# Reworking a 78-residue minibinder against a phage tail protein

The surface covered here is mostly strand, and it is mixed in character. Phe11, Val13, Leu41, Leu43, Leu92, Leu121, Leu127 and Phe129 offer greasy side chains, while Gln45, Ser46, Gln90 and Gln125 bring polar groups among them. Pro19, Asn88 and Gln141 sit in or near the surrounding loops. The target is a bacterial phage tail protein, possibly one domain of it.

The structures and binding outcomes below were all computed; none was measured.

Target sequence: MFPNAKGSELFSVLATIDPASQAVGTVTTGWISAGNHHSLLALVQSGVLGTGATLDAKLQQATDASGTGAKDVTGKAITQIVKAAGDNKQALINLRPDDLDITNGYAFVRLSLTVAVAASLTAAQLLGFNPRFAPGDASNQAAVAQVV

Starting binder: SLEAVREYMESFFESYGYDADSENVKKIINNTIAFLEAAEGDEAAIESVALILMIMAGLDDDASREELKEKVREALNQ

In silico complex, binder last:
Amino acid sequence: MFPNAKGSELFSVLATIDPASQAVGTVTTGWISAGNHHSLLALVQSGVLGTGATLDAKLQQATDASGTGAKDVTGKAITQIVKAAGDNKQALINLRPDDLDITNGYAFVRLSLTVAVAASLTAAQLLGFNPRFAPGDASNQAAVAQVV
Amino acid sequence: SLEAVREYMESFFESYGYDADSENVKKIINNTIAFLEAAEGDEAAIESVALILMIMAGLDDDASREELKEKVREALNQ
């Protein structure tokens, strides 16, 4: 990608949850094949949270594009963002295809955002990276939850 | 202005070998600008713009982060 702009070197925006004051409830992306990319990254952003509000974000997996057998991906949920801890948080969730339950045929993922108590400004993107892109630093940033 | 931030992001992506006219780069920029607008350009939204630039450029150091935040802030104020 970086040194030579060949087609196989491109990243992809696989799904978005557009910036909005998200009502209490759950919004999800569609189901995305995880096997087309070396790694995936979910970027979750909150702006001003409503009074008392919380934001949860997680990756879920399924066996097909229709969501058959849907279940959470182990270890791929953020620590809940709560209004009491402050507004304007960012979180990263890293995923490799091997993080899925492959032996049981799980190959699709989606990002799920849940707002509770009060409407809150949220946004998210799910990105896929080709093998020559090295997002290791993004993974390290996500492990810290923020880079100070 | 938001347009100045968009122009900065486009130039930044081009300098790292991305095609700013590609559908994927346009989607990232559009989503990021929309978030900056919805958050009314506050400092934390500026940090969010800098984060996406850091990720896409493969940067993780404090000096780069502070420089990007400063550049985004400058563009926003143009």

In the starting model, the binder's helices 2 and 3 do most of the work. On helix 2, Phe35 packed on target residues Pro19, Gln45, Ser46, Gly47, Leu121 and Ala123, while Asn24 hydrogen-bonded to the backbone of Phe11 and Val13. On helix 3, Ser48 hydrogen-bonded to Gln45 and Gln90, and Met56 packed on Phe11 and Phe129. Each mutant below is compared with the working design, meaning the best binder so far.

## Ile28→Val + Asn31→His + Thr32→Gln + Leu51→Phe

This four-substitution mutant is a better predicted binder than the starting design, so all four changes were carried into the working design. Three are on helix 2 and Leu51→Phe is on helix 3.

Asn31 had packed only on target Gln125. His31 packed on Thr16, Pro19, Ala123, Ala124 and Gln125, and its side chain hydrogen-bonded to the backbone of Ile17 and Ala124. Gln32 gained a hydrogen bond to Gln45, where Thr32 had made only slight contact with Gln125. Phe51 packed on Gln90, Ala91 and Leu92; Leu51 had used Gln90 and Gln141. Val28 kept Phe11 but lost Val13 and Leu127. The pose also shifted, and Ser48 exchanged its hydrogen bond to Gln90 for packing. The broader contacts at 31 probably helped, but the four effects can't be separated.

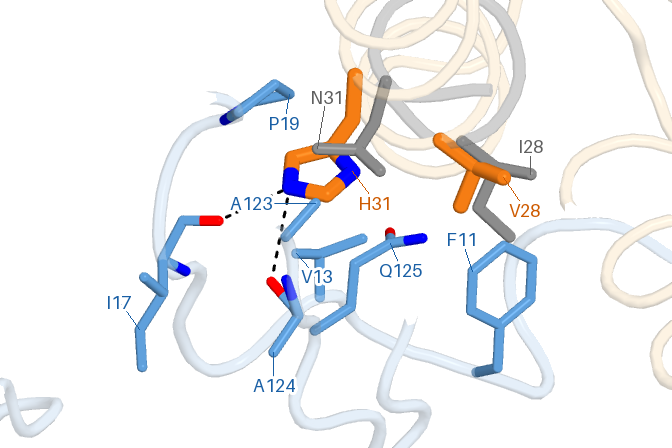
Asn31→His and Ile28→Val near target Phe11, Val13, Ile17, Pro19, Ala123, Ala124 and Gln125, with old side chains gray, new ones orange and target residues blue. The close-ups each come from a single predicted structure, whose polar contacts are dashed; some don't hold up in repeat predictions, and the text doesn't count them.

## Phe35→Pro

By the model, this mutant is far less likely to bind, and Phe35 stayed in the working design. Phe35 sits on helix 2, with its ring against Pro19, Gln45, Ser46, Gly47, Leu121 and Ala123. With proline there, the prediction no longer settled on a reliable arrangement, so there are no new contacts to interpret. Proline commonly disrupts helices and also takes away the large aromatic surface; either effect, or both, could be behind the drop.

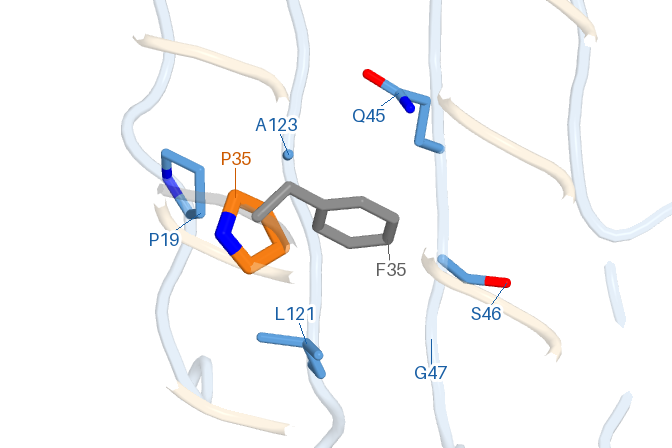
Phe35→Pro, laid onto the earlier design's pose, near target Pro19, Gln45, Ser46, Gly47, Leu121 and Ala123.

## Asn24→Leu

Predicted binding is far weaker with this substitution, so Asn24 was kept. At this helix 2 position, the Asn side chain hydrogen-bonded to the backbone of Phe11 and Val13 and packed on Phe11 and Ser12. Leu24 still packed on Phe11 and Ser12, and added Ser8, but both hydrogen bonds were gone. The pose shifted too: Val25 and Val28 lost Phe11, and His31 lost Thr16. A likely reason is that leucine, having no polar group in its side chain, cannot replace those hydrogen bonds.

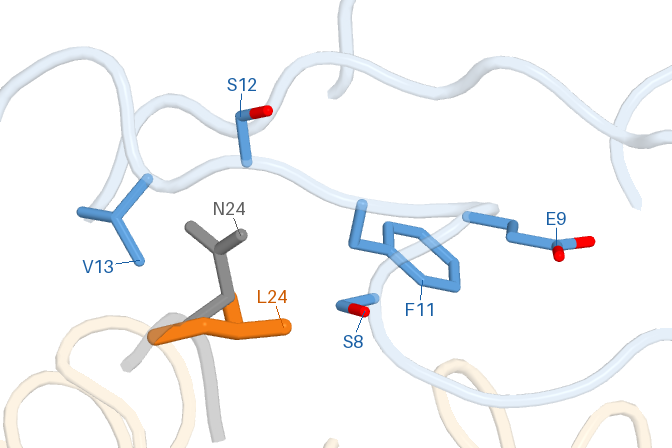
Asn24→Leu near target Ser8, Glu9, Phe11, Ser12 and Val13.

## His31→Arg

This mutant is a much poorer predicted binder, and His31 remained in place. On paper, Arg31 looked well connected: it formed a salt bridge with target Asp18, hydrogen-bonded to Thr16 and to the backbone of Ile17, and packed on Thr16 and Gln125. What it gave up was packing on Pro19, Ala123 and Ala124, along with the hydrogen bond to the Ala124 backbone. Nearby, Phe35 lost Gly47. The inference is that the new charge pairing did not make up for the lost contacts around the two alanines.

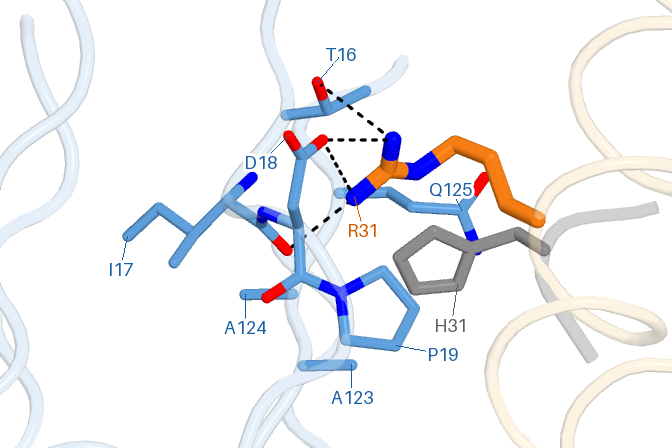
His31→Arg near target Thr16, Ile17, Asp18, Pro19, Ala123, Ala124 and Gln125.

## Glu47→Ala

Predicted binding is essentially unchanged, and the working design kept Glu47. This helix 3 residue touched target Gln90 only lightly, and Ala47 did the same. Ser48 lost its packing on Gln90, with no clear cost. Removing a charge probably matters little here because the side chain was hardly engaged in the first place.

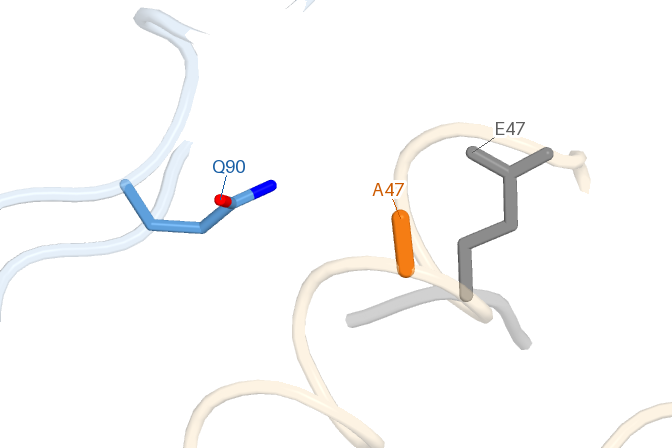
Glu47→Ala near target Gln90.

## Lys69→Met

This mutant is about as likely to bind as the working design, by the model, so it was not adopted. Residue 69 is on helix 4, and neither lysine nor methionine had a lasting contact with the target. Phe51, over on helix 3, picked up packing on Leu43 and Val144, yet the prediction did not improve. With residue 69 away from the interface, a neutral result is unsurprising.

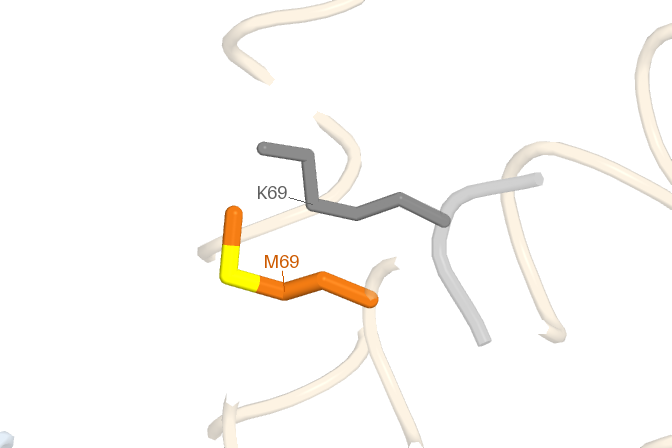
Lys69→Met, with no target residue close enough to be drawn.

## Val25→Ala + Lys27→Arg + Ala34→Leu + Ile52→Glu

Together, these substitutions give a far poorer predicted binder, and none was retained. In the working design, Val25 packed on target Ser8 and Phe11, Lys27 on Val13 and Ala34 on Pro19, all from helix 2. Ile52, on helix 3, packed on Leu43 and Gln45.

The mutant had no dependable predicted pose, so its replacement contacts are unknown. Putting a negative charge at 52, beside Leu43, is a plausible liability, but this combination cannot show which substitution did the damage.

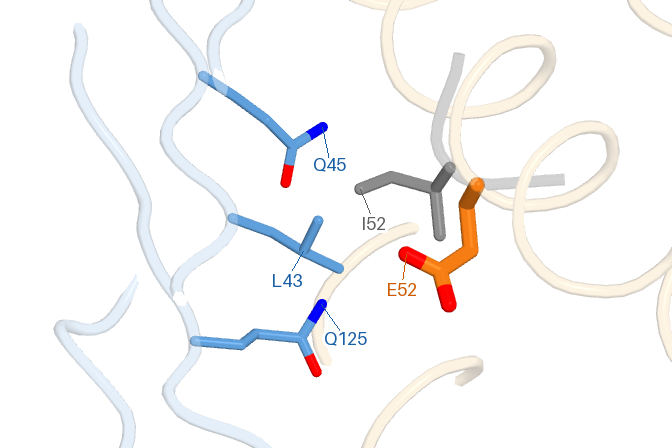
Ile52→Glu, laid onto the earlier design's pose, near target Leu43, Gln45 and Gln125.

## Tyr16→Glu + Lys27→Arg + Ala39→Glu + Phe51→Ile

Predicted binding is weaker for this combination, and the working design was left alone. Some individual contacts looked richer. Arg27 kept its packing on Val13 and added a hydrogen bond to that residue's backbone. Glu39, in place of an Ala39 that had only brushed Leu121, packed on Gly47 and Leu121 and hydrogen-bonded to the Val48 backbone. At 16, on helix 1, contact with the target was slight before and after.

The losses lay elsewhere. Ile51 packed on Val144 but gave up Gln90, Ala91 and Leu92. As the pose shifted, His31 lost Thr16, Ala123 and its hydrogen bond to the Ile17 backbone, though it gained one to Gln45. Replacing the aromatic ring at 51 may have contributed, but the blame can't be assigned.

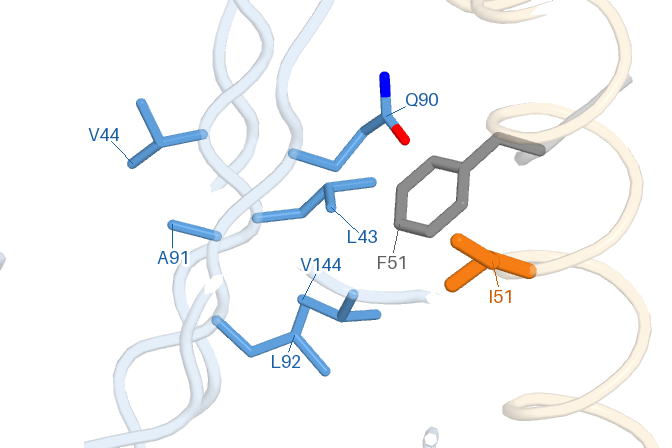
Phe51→Ile near target Leu43, Val44, Gln90, Ala91, Leu92 and Val144.

## Asn24→Asp

This mutant is predicted to bind about as well as the working design, which kept Asn24. Asp24 retained packing on Phe11 and Ser12 and the hydrogen bond to the Val13 backbone, losing only the one to Phe11. The pose shifted, and Ile55 lost Leu43. Set beside the leucine result, this suggests that a polar side chain able to hydrogen-bond to the target backbone matters at 24, and that a negative charge is tolerated.

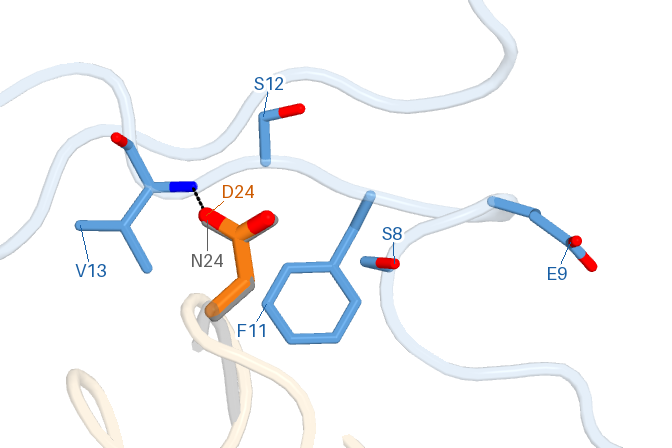
Asn24→Asp near target Ser8, Glu9, Phe11, Ser12 and Val13.

## His31→Ser

By the model, this mutant is far less likely to bind, so histidine stayed at 31. Ser31 packed only on Pro19 and hydrogen-bonded to Gln125. Packing on Thr16, Ala123 and Ala124 disappeared, as did both hydrogen bonds to the target backbone. The shift in pose reached further: Tyr18 moved from Phe11 to pack on Glu9, and Asn24 lost its contacts with Phe11. Serine is probably too small to cover what histidine covered. Arginine, though large, also lost the two alanines.

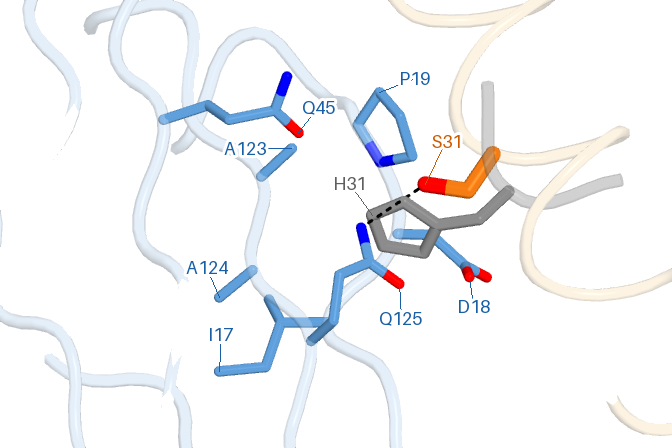
His31→Ser near target Ile17, Asp18, Pro19, Gln45, Ala123, Ala124 and Gln125.

## Ala34→Tyr + Phe35→Trp + Ala39→Gln + Glu47→Ala

This mutant is a much poorer predicted binder, and all four substitutions were dropped. Ala34 had packed on Pro19, and Phe35 on its wide patch from Pro19 to Ala123; Ala39 and Glu47 had made only slight contact.

No trustworthy pose emerged. Glu47→Ala was neutral by itself, so suspicion falls on the other three, perhaps because of the added bulk on helix 2. The combination does not say which.

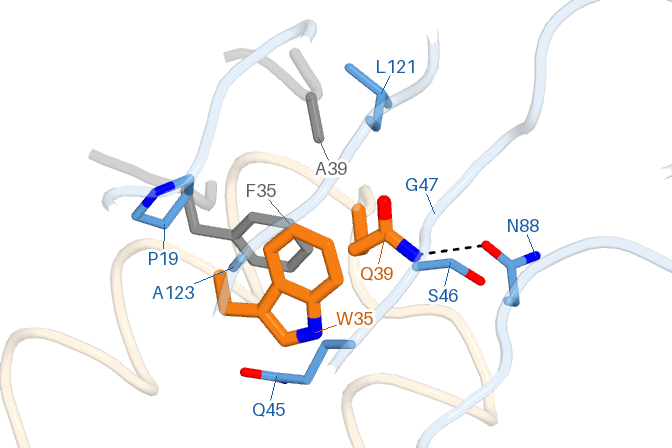
Phe35→Trp and Ala39→Gln near target Pro19, Gln45, Ser46, Gly47, Asn88, Leu121 and Ala123.

## Ala44→Gly

Predicted binding is stronger with this single substitution, and Gly44 joined the working design. Residue 44 is near the start of helix 3. Ala44 had grazed Lys89 and Gln90; Gly44 only grazed Asn88. The pose shifted, Ser48 gained a hydrogen bond to Gln90, and Ile55 lost Leu43. The smaller residue may have allowed a better fit, but these modest contact changes don't fully explain the gain.

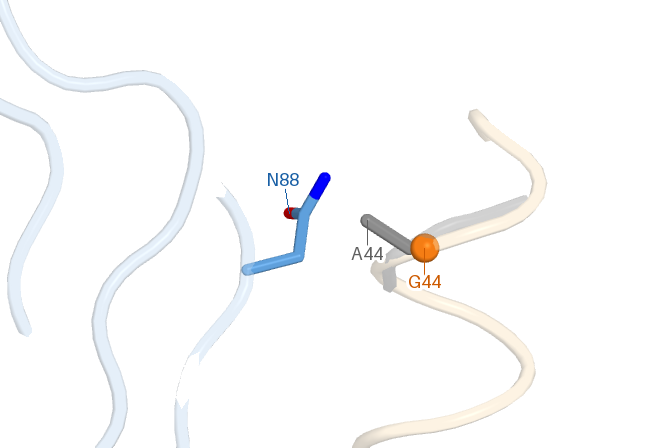
Ala44→Gly near target Asn88, with the old binder laid onto the new pose.

## Asp19→Thr

This mutant is no better or worse as a predicted binder, and Asp19 was kept. Neither side chain at this loop position held a steady contact with the target. The pose shifted without any notable contact change, so the contacts offer nothing further to explain.

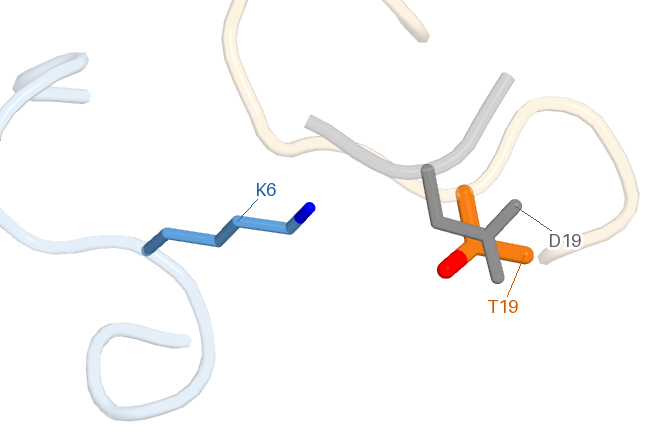
Asp19→Thr near target Lys6.

## Val49→His

This helix 3 mutant is less likely to bind, by the model, and Val49 remained. Valine had only a slight contact with Gln45, and His49 had none that lasted. Meanwhile His31 lost Ala123, Ala124 and its hydrogen bond to the Ile17 backbone. New hydrogen bonds from Gln32 to Gln125 and from Asp42 to Asn88 did not compensate. The weakened contacts at His31 may be the more telling change, though how residue 49 caused them is unclear.

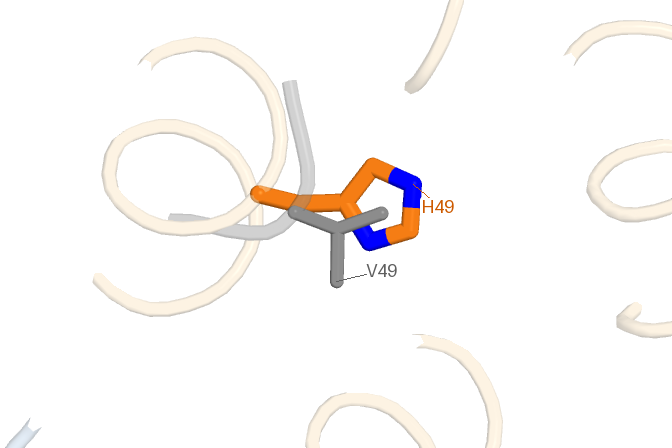
Val49→His, with no target residue close enough to be drawn.

## Met56→Leu

Predicted binding holds level here, and the working design kept Met56. On helix 3, methionine packed on Phe11, Leu127 and Phe129, whereas Leu56 packed on Phe11 alone. Val25 also lost Phe11, while binder Phe13 gained it. Leucine is still greasy, which may be why the narrower contact was tolerated.

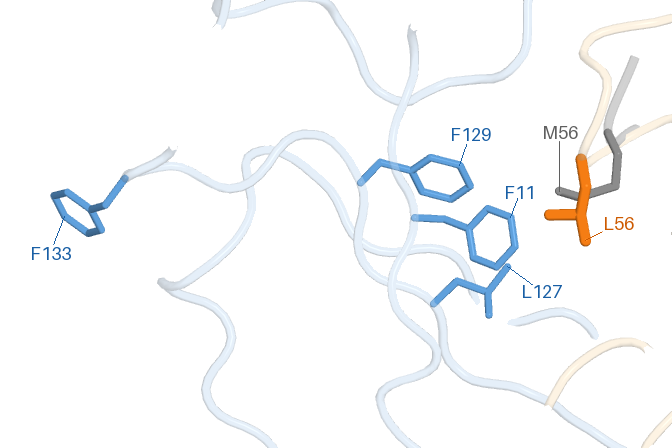
Met56→Leu near target Phe11, Leu127, Phe129 and Phe133.

## Tyr18→Phe + Phe51→Glu + Ile52→Leu + Met56→Val

This combination is a far poorer predicted binder, and it was not carried forward. Phe18 still packed on Phe11, trading Leu10 for Gly7. On helix 3, the contacts collapsed: Glu51 lost Gln90, Leu92, Asn140 and Val144; Leu52 lost Leu43 and Gln45; Val56 lost Phe11, Leu127 and Phe129. The charged glutamate at 51 is a reasonable suspect, but all four substitutions arrived together.

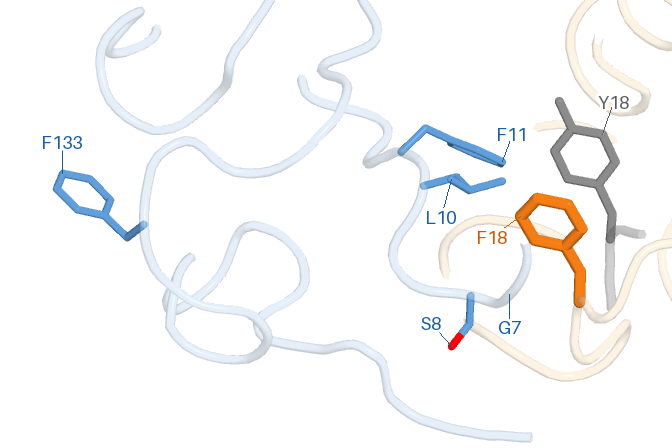
Tyr18→Phe near target Gly7, Ser8, Leu10, Phe11 and Phe133.

## Phe35→Tyr

This mutant matches the working design in predicted binding, so Phe35 stayed. Tyr35 still packed on Pro19, Gln45, Leu121 and Ala123. It lost packing on Ser46 and Gly47 but gained a hydrogen bond to the Ser46 backbone, while Ala38 lost Leu121. Keeping an aromatic ring probably preserved most of the contact, with the added hydroxyl bringing no net benefit.

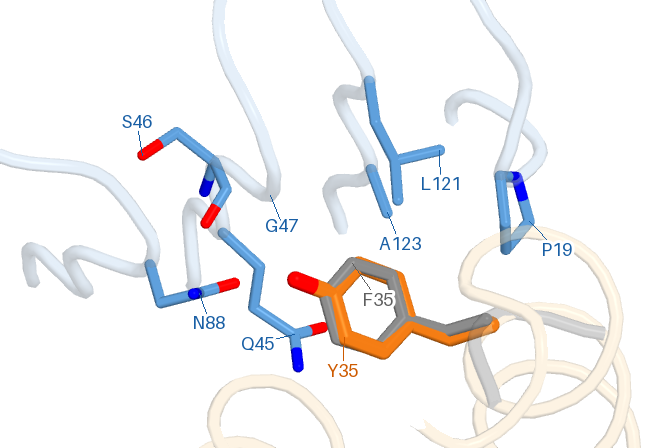
Phe35→Tyr near target Pro19, Gln45, Ser46, Gly47, Asn88, Leu121 and Ala123.

## The design that came out on top

The best design carries Ile28→Val, Asn31→His, Thr32→Gln, Ala44→Gly and Leu51→Phe. It is a far better predicted binder than the starting design.

Final binder: SLEAVREYMESFFESYGYDADSENVKKVINHQIAFLEAAEGDEGAIESVAFILMIMAGLDDDASREELKEKVREALNQ

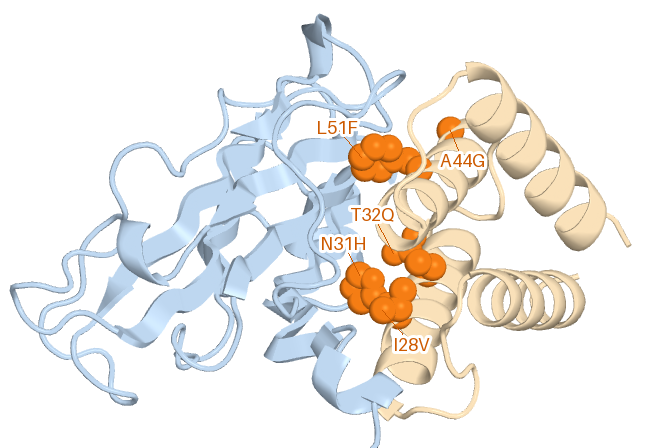
The whole final complex, with the target pale blue, the binder pale orange and the side chains that differ from the start shown as orange spheres.

## What this target wants from a binder

The predictions favor an interface built from helices 2 and 3. At 31, histidine is the best-supported choice: it reaches Pro19, Ala123 and Ala124 while hydrogen-bonding to the target backbone, and arginine and serine both fared far worse. At 24, they favor a polar side chain that can hydrogen-bond to the backbone around Phe11 and Val13. Asparagine and aspartate were equivalent; leucine was much poorer.

Position 35 wants an aromatic ring over the patch from Pro19 to Ala123. Phenylalanine and tyrosine performed alike, proline is one to avoid, and tryptophan was tried only in a failed combination. At 56, methionine and leucine were interchangeable. Glycine is favored at 44, and valine over histidine at 49.

The case is less certain at 51 and 52. Phenylalanine at 51 came in with a successful group, and greasy residues at both positions meet Leu43, Leu92 and Val144. Glutamate at either site appeared only in combinations that did far worse, so avoiding a negative charge there is sensible but unproven. Substitutions at 19, 47 and 69 changed little, which makes those positions poor places to look for stronger predicted binding.